Scientist: The surface our antibody Fv covers on BrxF, a P-loop-containing protein of the Bacillota BREX-3 system, is mostly loops and strands bearing acidic and aromatic side chains.

The target sequence: MGKQISKYEYQKHGSCGLMKPIIFCGHNKELEKNAIALNVGIAGKLINAEPSRRSFKLPSIINTIIAEIPENSAIKDFDVLFNPDYQIDVLQLLIAACKKKEFAILWPGTYSDGKLMYAETGYSDFKIYDLDKYDVTCIV

The starting binder: VH: QVQLQESGPGLVKPSQTLSLTCSFSGFSLTSSRGLLGWIRQPSGKGLEWLAYIRSTGSKTYNPSLKSRLTISKDTSKNQVSLKITSVTAADTAVYFCARSFSGKLDYWGQGTLVTVSS VL: DIQMTQSTSSLSASVGDRVTITCRASQRIKKFVAWYQQKPGKAVKLLIYYASTRQSGVPSRFSGSGSGTDYTLTISSLQQEDFATYFCQQTYTKNRTFGQGTKLEIK

Backbone model:
Amino acid sequence: MGKQISKYEYQKHGSCGLMKPIIFCGHNKELEKNAIALNVGIAGKLINAEPSRRSFKLPSIINTIIAEIPENSAIKDFDVLFNPDYQIDVLQLLIAACKKKEFAILWPGTYSDGKLMYAETGYSDFKIYDLDKYDVTCIV
Amino acid sequence: QVQLQESGPGLVKPSQTLSLTCSFSGFSLTSSRGLLGWIRQPSGKGLEWLAYIRSTGSKTYNPSLKSRLTISKDTSKNQVSLKITSVTAADTAVYFCARSFSGKLDYWGQGTLVTVSS
Amino acid sequence: DIQMTQSTSSLSASVGDRVTITCRASQRIKKFVAWYQQKPGKAVKLLIYYASTRQSGVPSRFSGSGSGTDYTLTISSLQQEDFATYFCQQTYTKNRTFGQGTKLEIK
Repeated sequence: MGKQISKYEYQKHGSCGLMKPIIFCGHNKELEKNAIALNVGIAGKLINAEPSRRSFKLPSIINTIIAEIPENSAIKDFDVLFNPDYQIDVLQLLIAACKKKEFAILWPGTYSDGKLMYAETGYSDFKIYDLDKYDVTCIV
Repeated sequence: QVQLQESGPGLVKPSQTLSLTCSFSGFSLTSSRGLLGWIRQPSGKGLEWLAYIRSTGSKTYNPSLKSRLTISKDTSKNQVSLKITSVTAADTAVYFCARSFSGKLDYWGQGTLVTVSS
Repeated sequence: DIQMTQSTSSLSASVGDRVTITCRASQRIKKFVAWYQQKPGKAVKLLIYYASTRQSGVPSRFSGSGSGTDYTLTISSLQQEDFATYFCQQTYTKNRTFGQGTKLEIK
């Protein structure tokens, strides 16, 4: 069951070793500056895989990339994962990866009313992730 | 930091093609999966969307104007362009470009006035 | 296409008033509504998206609500700088239609 907490509550209590993603839903210049962009690295590994097998390889690709970043890093720019051809649950993929090495997420879309959203309605890559169904903490 | 700037001809004669360019900075269309669009506003009237283009090249046009519109992008120049063919006085308006990100137009240009007159 | 109707084209109010601007969709749009503020000579500014979520940097006196076909923008205590035209927009379909606008005049 996912949670929402304010920036104030997060700063007051800090992070602890939850092995669950902390998801930043608002703009933060310092976090954005220091976060590690993943699109290029993911795309670089995907082009080495046959197109028909790319979805199957995504968990190992993500785990490999995460293994190489510093402990407790923040990640950003992973839009390539939302390609509708992959037919994957991106948030669950990242939750699973976070169990192997803890990291924070700068959410690339928006958050409203207990829902993480990506892309635009009417387009095939549009996604809604209901916090009721995911074990994450969103900082708003 | 995010900025959008429209440029256009100012004055266009009827039956000609109106060409508009939106130059943007502070974000990349290729990294955000967002879309960039054109909206116009005739003097004293409301906002009318015209076209959107995504980083993938996918395009959406207002059905009432679709036969006259062409949207394109040049990612190397951080530009999106709109052409409107066979213009009439009804195409006189302020033309805005705006970025859409996850169901919202969060950044708009200042707009550029285009007048269609003989 | 989904029509978005702002039945009030002009509204007069005083500083300090609570103001409510309404927007009706021609079909259910599942809260995919955004609200924009336009002042003469200035870029259009996003206020509210997903019916009720305030954009970063927007004063807390602006709020949105609604569901189904009926949506509202409320300014809880009108300020001098809120003199502007307000547009709703459905963001449910690709054809992202705008309402006609409501001009808010002081006094």

Colleague: Every structure and binding effect we discuss is computed, not measured. Binder residues carry HC or LC for heavy or light chain, numbered sequentially along each; the rest are the target's.

Scientist: Does the LC R96→L design outperform our baseline, the starting binder?

Colleague: No, it is predicted to underperform badly. The arginine in CDR-L3 forms a salt bridge with E120 and hydrogen-bonds to T121. Leucine's side chain can do neither, which may be why no reliable binding arrangement emerges.

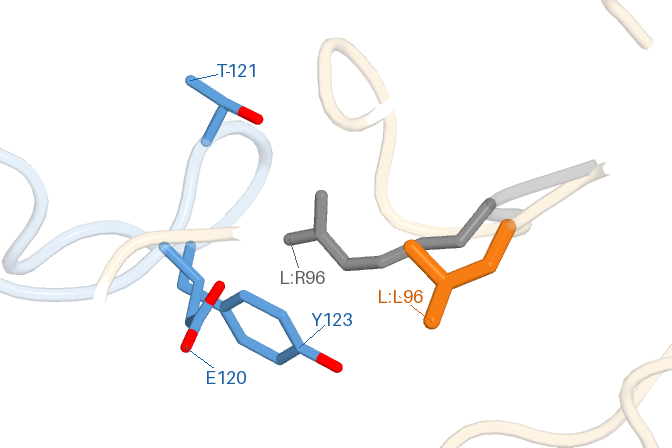
LC R96→L overlaid on the earlier pose, with the old side chain gray, the new orange, and target E120, T121 and Y123 blue. Only one of the repeated predictions is pictured each time, with dashes for its possible hydrogen bonds; the text goes by what most predictions agree on, which may be fewer bonds.

Scientist: True or false: with HC S100→K and LC T53→N, the binder no longer matches the baseline.

Colleague: True, predicted binding is far weaker. HC S100 hydrogen-bonds to E120, and LC T53 to S112. Those small hydroxyl groups may fit better than their replacements, but the new complex is too uncertain to read, and neither mutation is isolated.

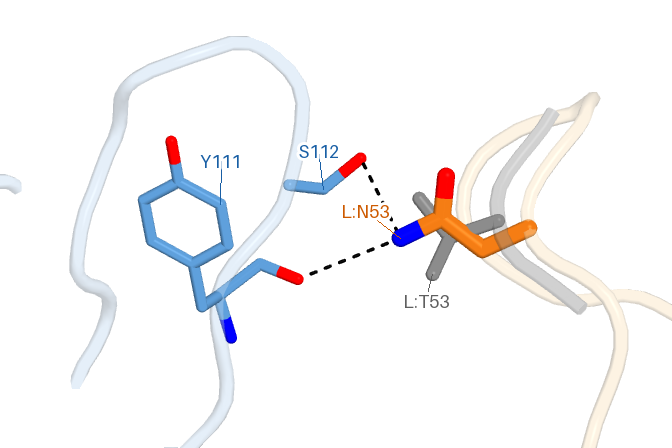
LC T53→N beside target Y111 and S112.

Scientist: Do HC S102→N and LC Y92→L strengthen binding?

Colleague: Yes, the pair strengthens modelled binding and enters the baseline. In CDR-H3, asparagine keeps serine's contacts with T110 and E120, adding packing against G109 and a hydrogen bond to the A119 backbone. LC 92 bonds to T121 through its backbone either way. The amide's longer reach plausibly helps, though the credit belongs to the pair.

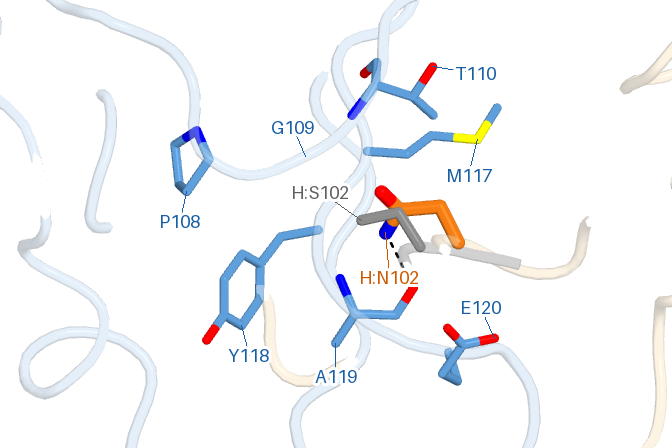
HC S102→N among target G109, T110, A119 and E120.

Scientist: Does HC S31→T impair binding?

Colleague: No, predicted binding is left intact, and the baseline stays. Both residues only graze D79 from CDR-H1, so the extra methyl probably has little to engage.

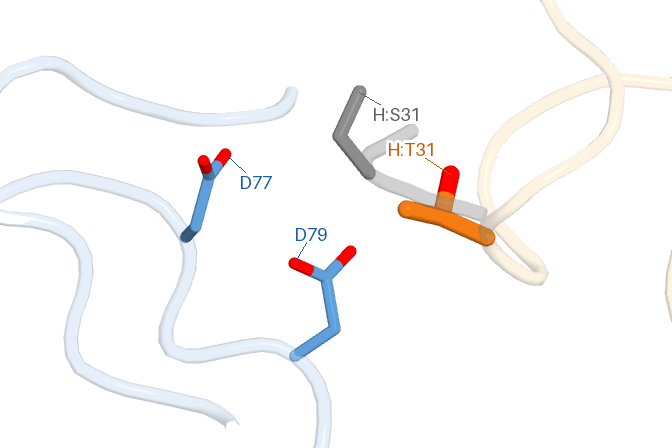
HC S31→T near target D77 and D79.

Scientist: Does HC F101→S outperform the baseline?

Colleague: No, they are predicted to perform alike. Phenylalanine rests against G109, while serine merely brushes E120. The ring's packing seems dispensable, but without a gain the mutation is not kept.

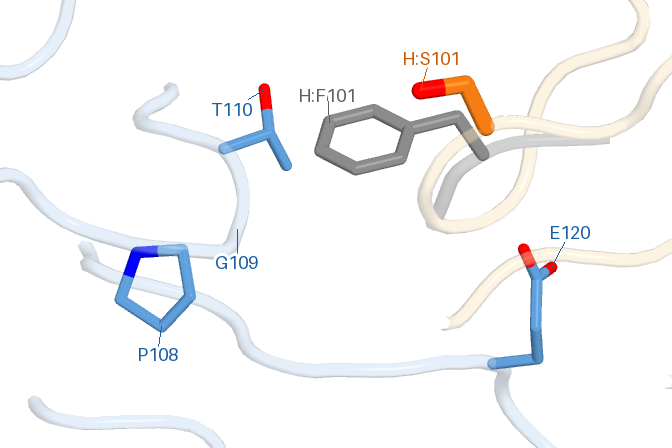
HC F101→S with target P108, G109, T110 and E120.

Scientist: True or false: HC R33→Y leaves the binder binding less well than the baseline.

Colleague: True, and the predicted loss is large. This CDR-H1 arginine lies against Y118 and hydrogen-bonds to it. With tyrosine, the binder has no dependable placement. Perhaps a rigid, neutral ring cannot replace a flexible cation near acidic D79.

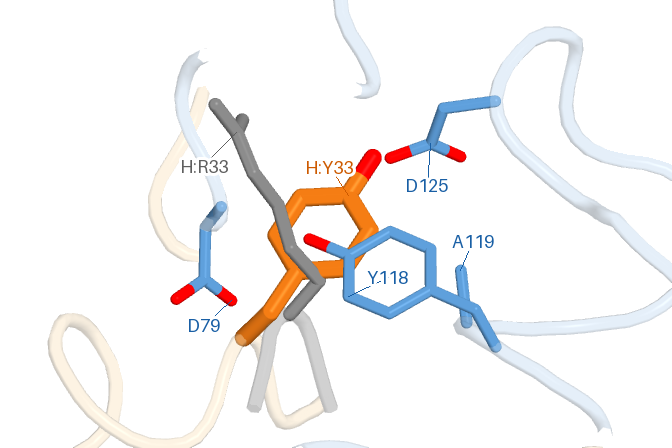
HC R33→Y overlaid on the earlier pose, near target D79, Y118, A119 and D125.

Scientist: Do HC F101→R and HC N102→Y strengthen binding?

Colleague: No, computed binding gets weaker. Arginine gives up the ring's G109 contact and hardly reaches E120. Tyrosine packs against G109, T110 and A119 but lacks asparagine's hydrogen bond to the A119 backbone. HC R33 also loses its Y118 packing. Any of these losses could contribute.

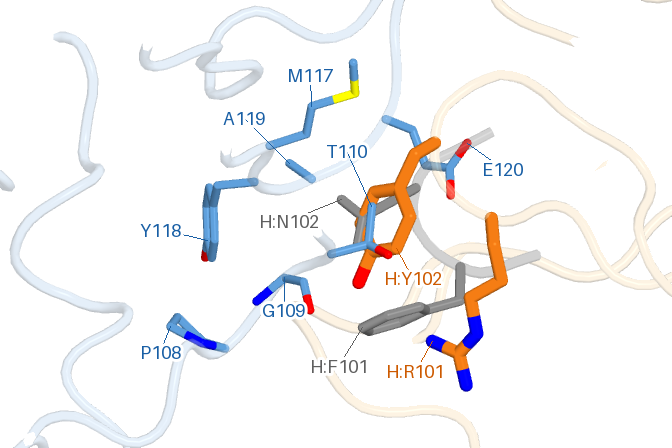
HC N102→Y and HC F101→R among target G109, T110, A119 and E120.

Scientist: Does HC F101→Y impair binding?

Colleague: No, binding is expected to hold steady. Tyrosine retains the G109 contact, reaches T110 and hydrogen-bonds to the P108 backbone, while HC R33 gains a salt bridge with D77. The contacts don't explain why this brings no benefit. Phenylalanine stays.

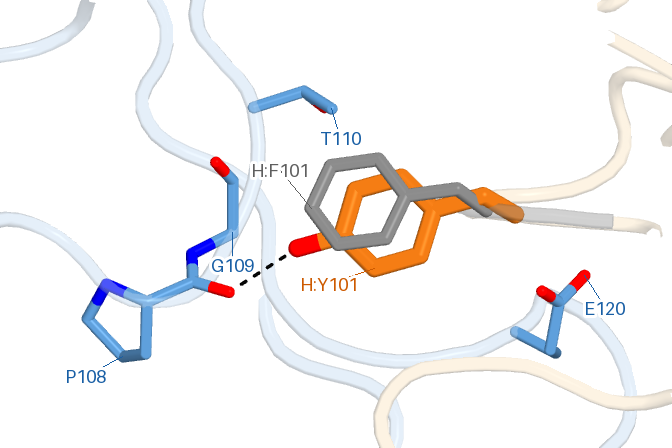
HC F101→Y beside target P108, G109, T110 and E120.

Scientist: Does the HC G103→N design outperform the baseline?

Colleague: Yes, it is predicted to bind better, and becomes the baseline. Glycine offers only a backbone hydrogen bond to E120. Asparagine preserves that, nestles against E120 and T121, and hydrogen-bonds to T121's backbone and side chain. Elsewhere, LC Y49 gains contact with T110 and LC Y50 loses D113. The amide appears to fill unused polar space.

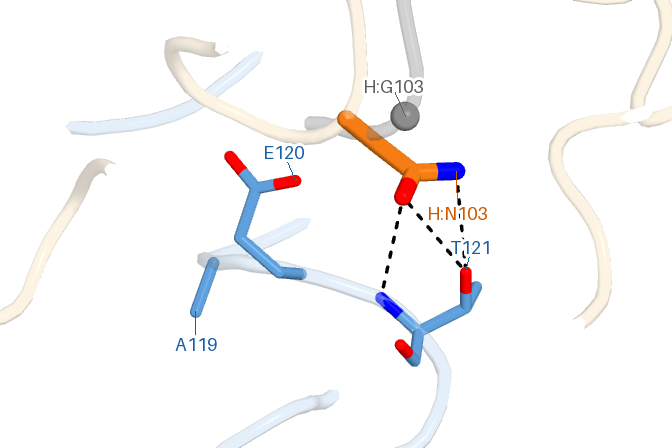
HC G103→N with target A119, E120 and T121.

Scientist: True or false: with HC F101→H, binding falls below the baseline.

Colleague: False, it is modelled to bind just as well, so nothing changes. In this baseline, either ring only skims P108 and E120, suggesting the side chain matters little.

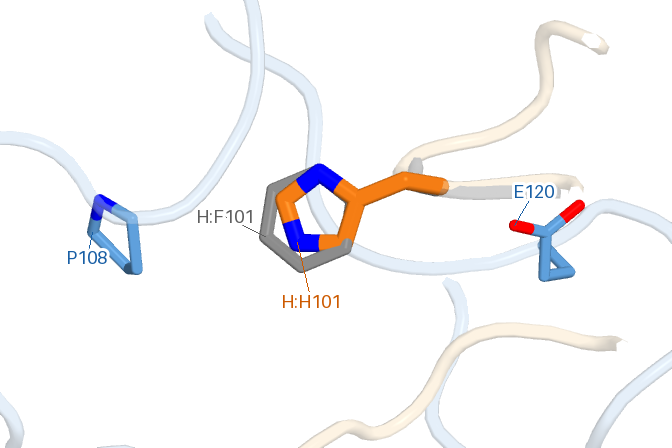
HC F101→H near target P108 and E120.

Scientist: Do HC S32→K and HC S100→K strengthen binding?

Colleague: No, predicted binding weakens. HC 32 trades its hydrogen bond with Y118 for a glancing contact with D125. HC 100 still touches E120 but loses its hydrogen bond. HC N102 also loses its A119 bond, and HC N103 its E120 packing. Neither lysine forms a salt bridge, so positive charge near these acids seems insufficient without suitable geometry.

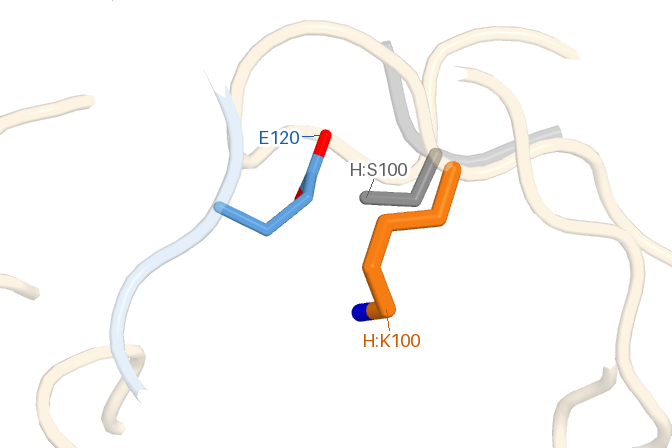
HC S100→K beside target E120.

Scientist: Do HC S58→T and LC V33→L impair binding?

Colleague: No, computed binding is about the same, and neither is kept. HC 58, in CDR-H2, scarcely meets Y123 either way, and LC 33 has no consistent target contact. These conservative swaps appear peripheral, although HC N103 loses its packing against E120.

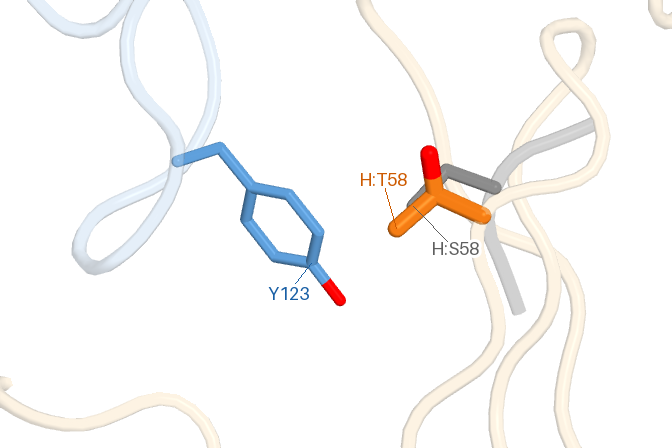
HC S58→T near target Y123.

Scientist: Does the design with HC R33→Q and LC R96→N outperform the baseline?

Colleague: No, it is predicted to underperform. Glutamine hydrogen-bonds to the P108 and A119 backbones but forfeits the salt bridge that HC R33 now makes with D79. Asparagine at LC 96 lets go of both E120 and T121, and neighboring contacts shift. Losing the salt bridges is a likely cause, though their shares cannot be separated.

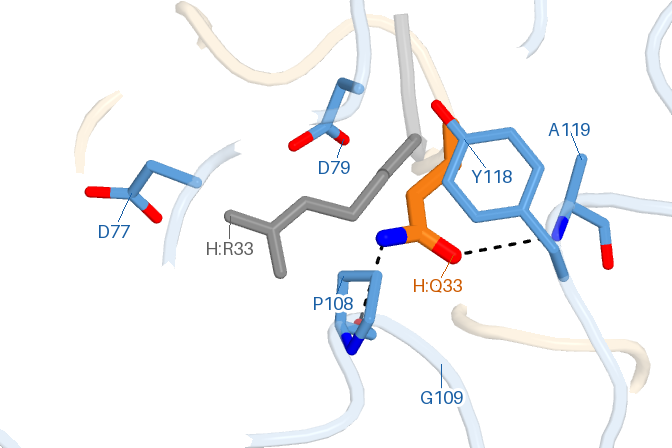
HC R33→Q among target D79, P108, Y118 and A119.

Scientist: True or false: with HC S32→T and LC L92→R, the binder no longer binds as well as the baseline.

Colleague: False, predicted binding is comparable, and the baseline stands. The hydrogen bonds from HC S32 to Y118 and from the LC L92 backbone to T121 both fade to faint contacts, so neither looks essential.

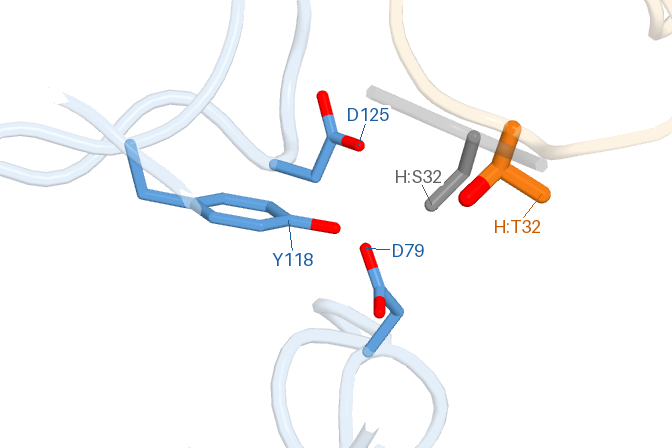
HC S32→T near target D79, Y118 and D125.

Scientist: Which design is best overall?

Colleague: The one carrying HC S102→N, HC G103→N and LC Y92→L. It is predicted to bind far better than the start, with a confidently modelled interface.

Its sequence: VH: QVQLQESGPGLVKPSQTLSLTCSFSGFSLTSSRGLLGWIRQPSGKGLEWLAYIRSTGSKTYNPSLKSRLTISKDTSKNQVSLKITSVTAADTAVYFCARSFNNKLDYWGQGTLVTVSS VL: DIQMTQSTSSLSASVGDRVTITCRASQRIKKFVAWYQQKPGKAVKLLIYYASTRQSGVPSRFSGSGSGTDYTLTISSLQQEDFATYFCQQTLTKNRTFGQGTKLEIK

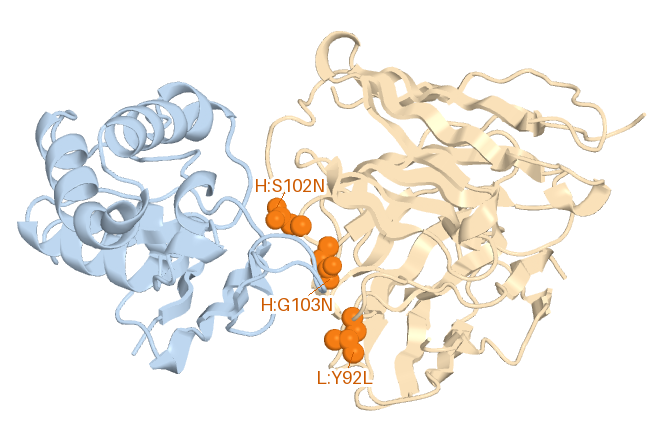
The final complex, with the target pale blue, the binder pale orange and the mutated side chains as orange spheres.

Scientist: What does this target want from a binder?

Colleague: The predictions favor a polar network around target E120 and T121: arginine at LC 96, a small hydroxyl at HC 100, and asparagines at HC 102 and HC 103, with only the latter's benefit isolated. They also favor arginine at HC 33, facing D79 and Y118. Around that core, LC F32 and LC Y50 cover M117, while LC K31 and HC R54 pair with D113 and D125, though no mutation tests them.

HC 101 tolerates serine and several rings, and HC 31 and HC 58 accept threonine, all without gain. The predictions argue against replacing HC R33 or LC R96 with neutral residues and, on evidence from paired mutations, against lysine at HC 100 or tyrosine at HC 102.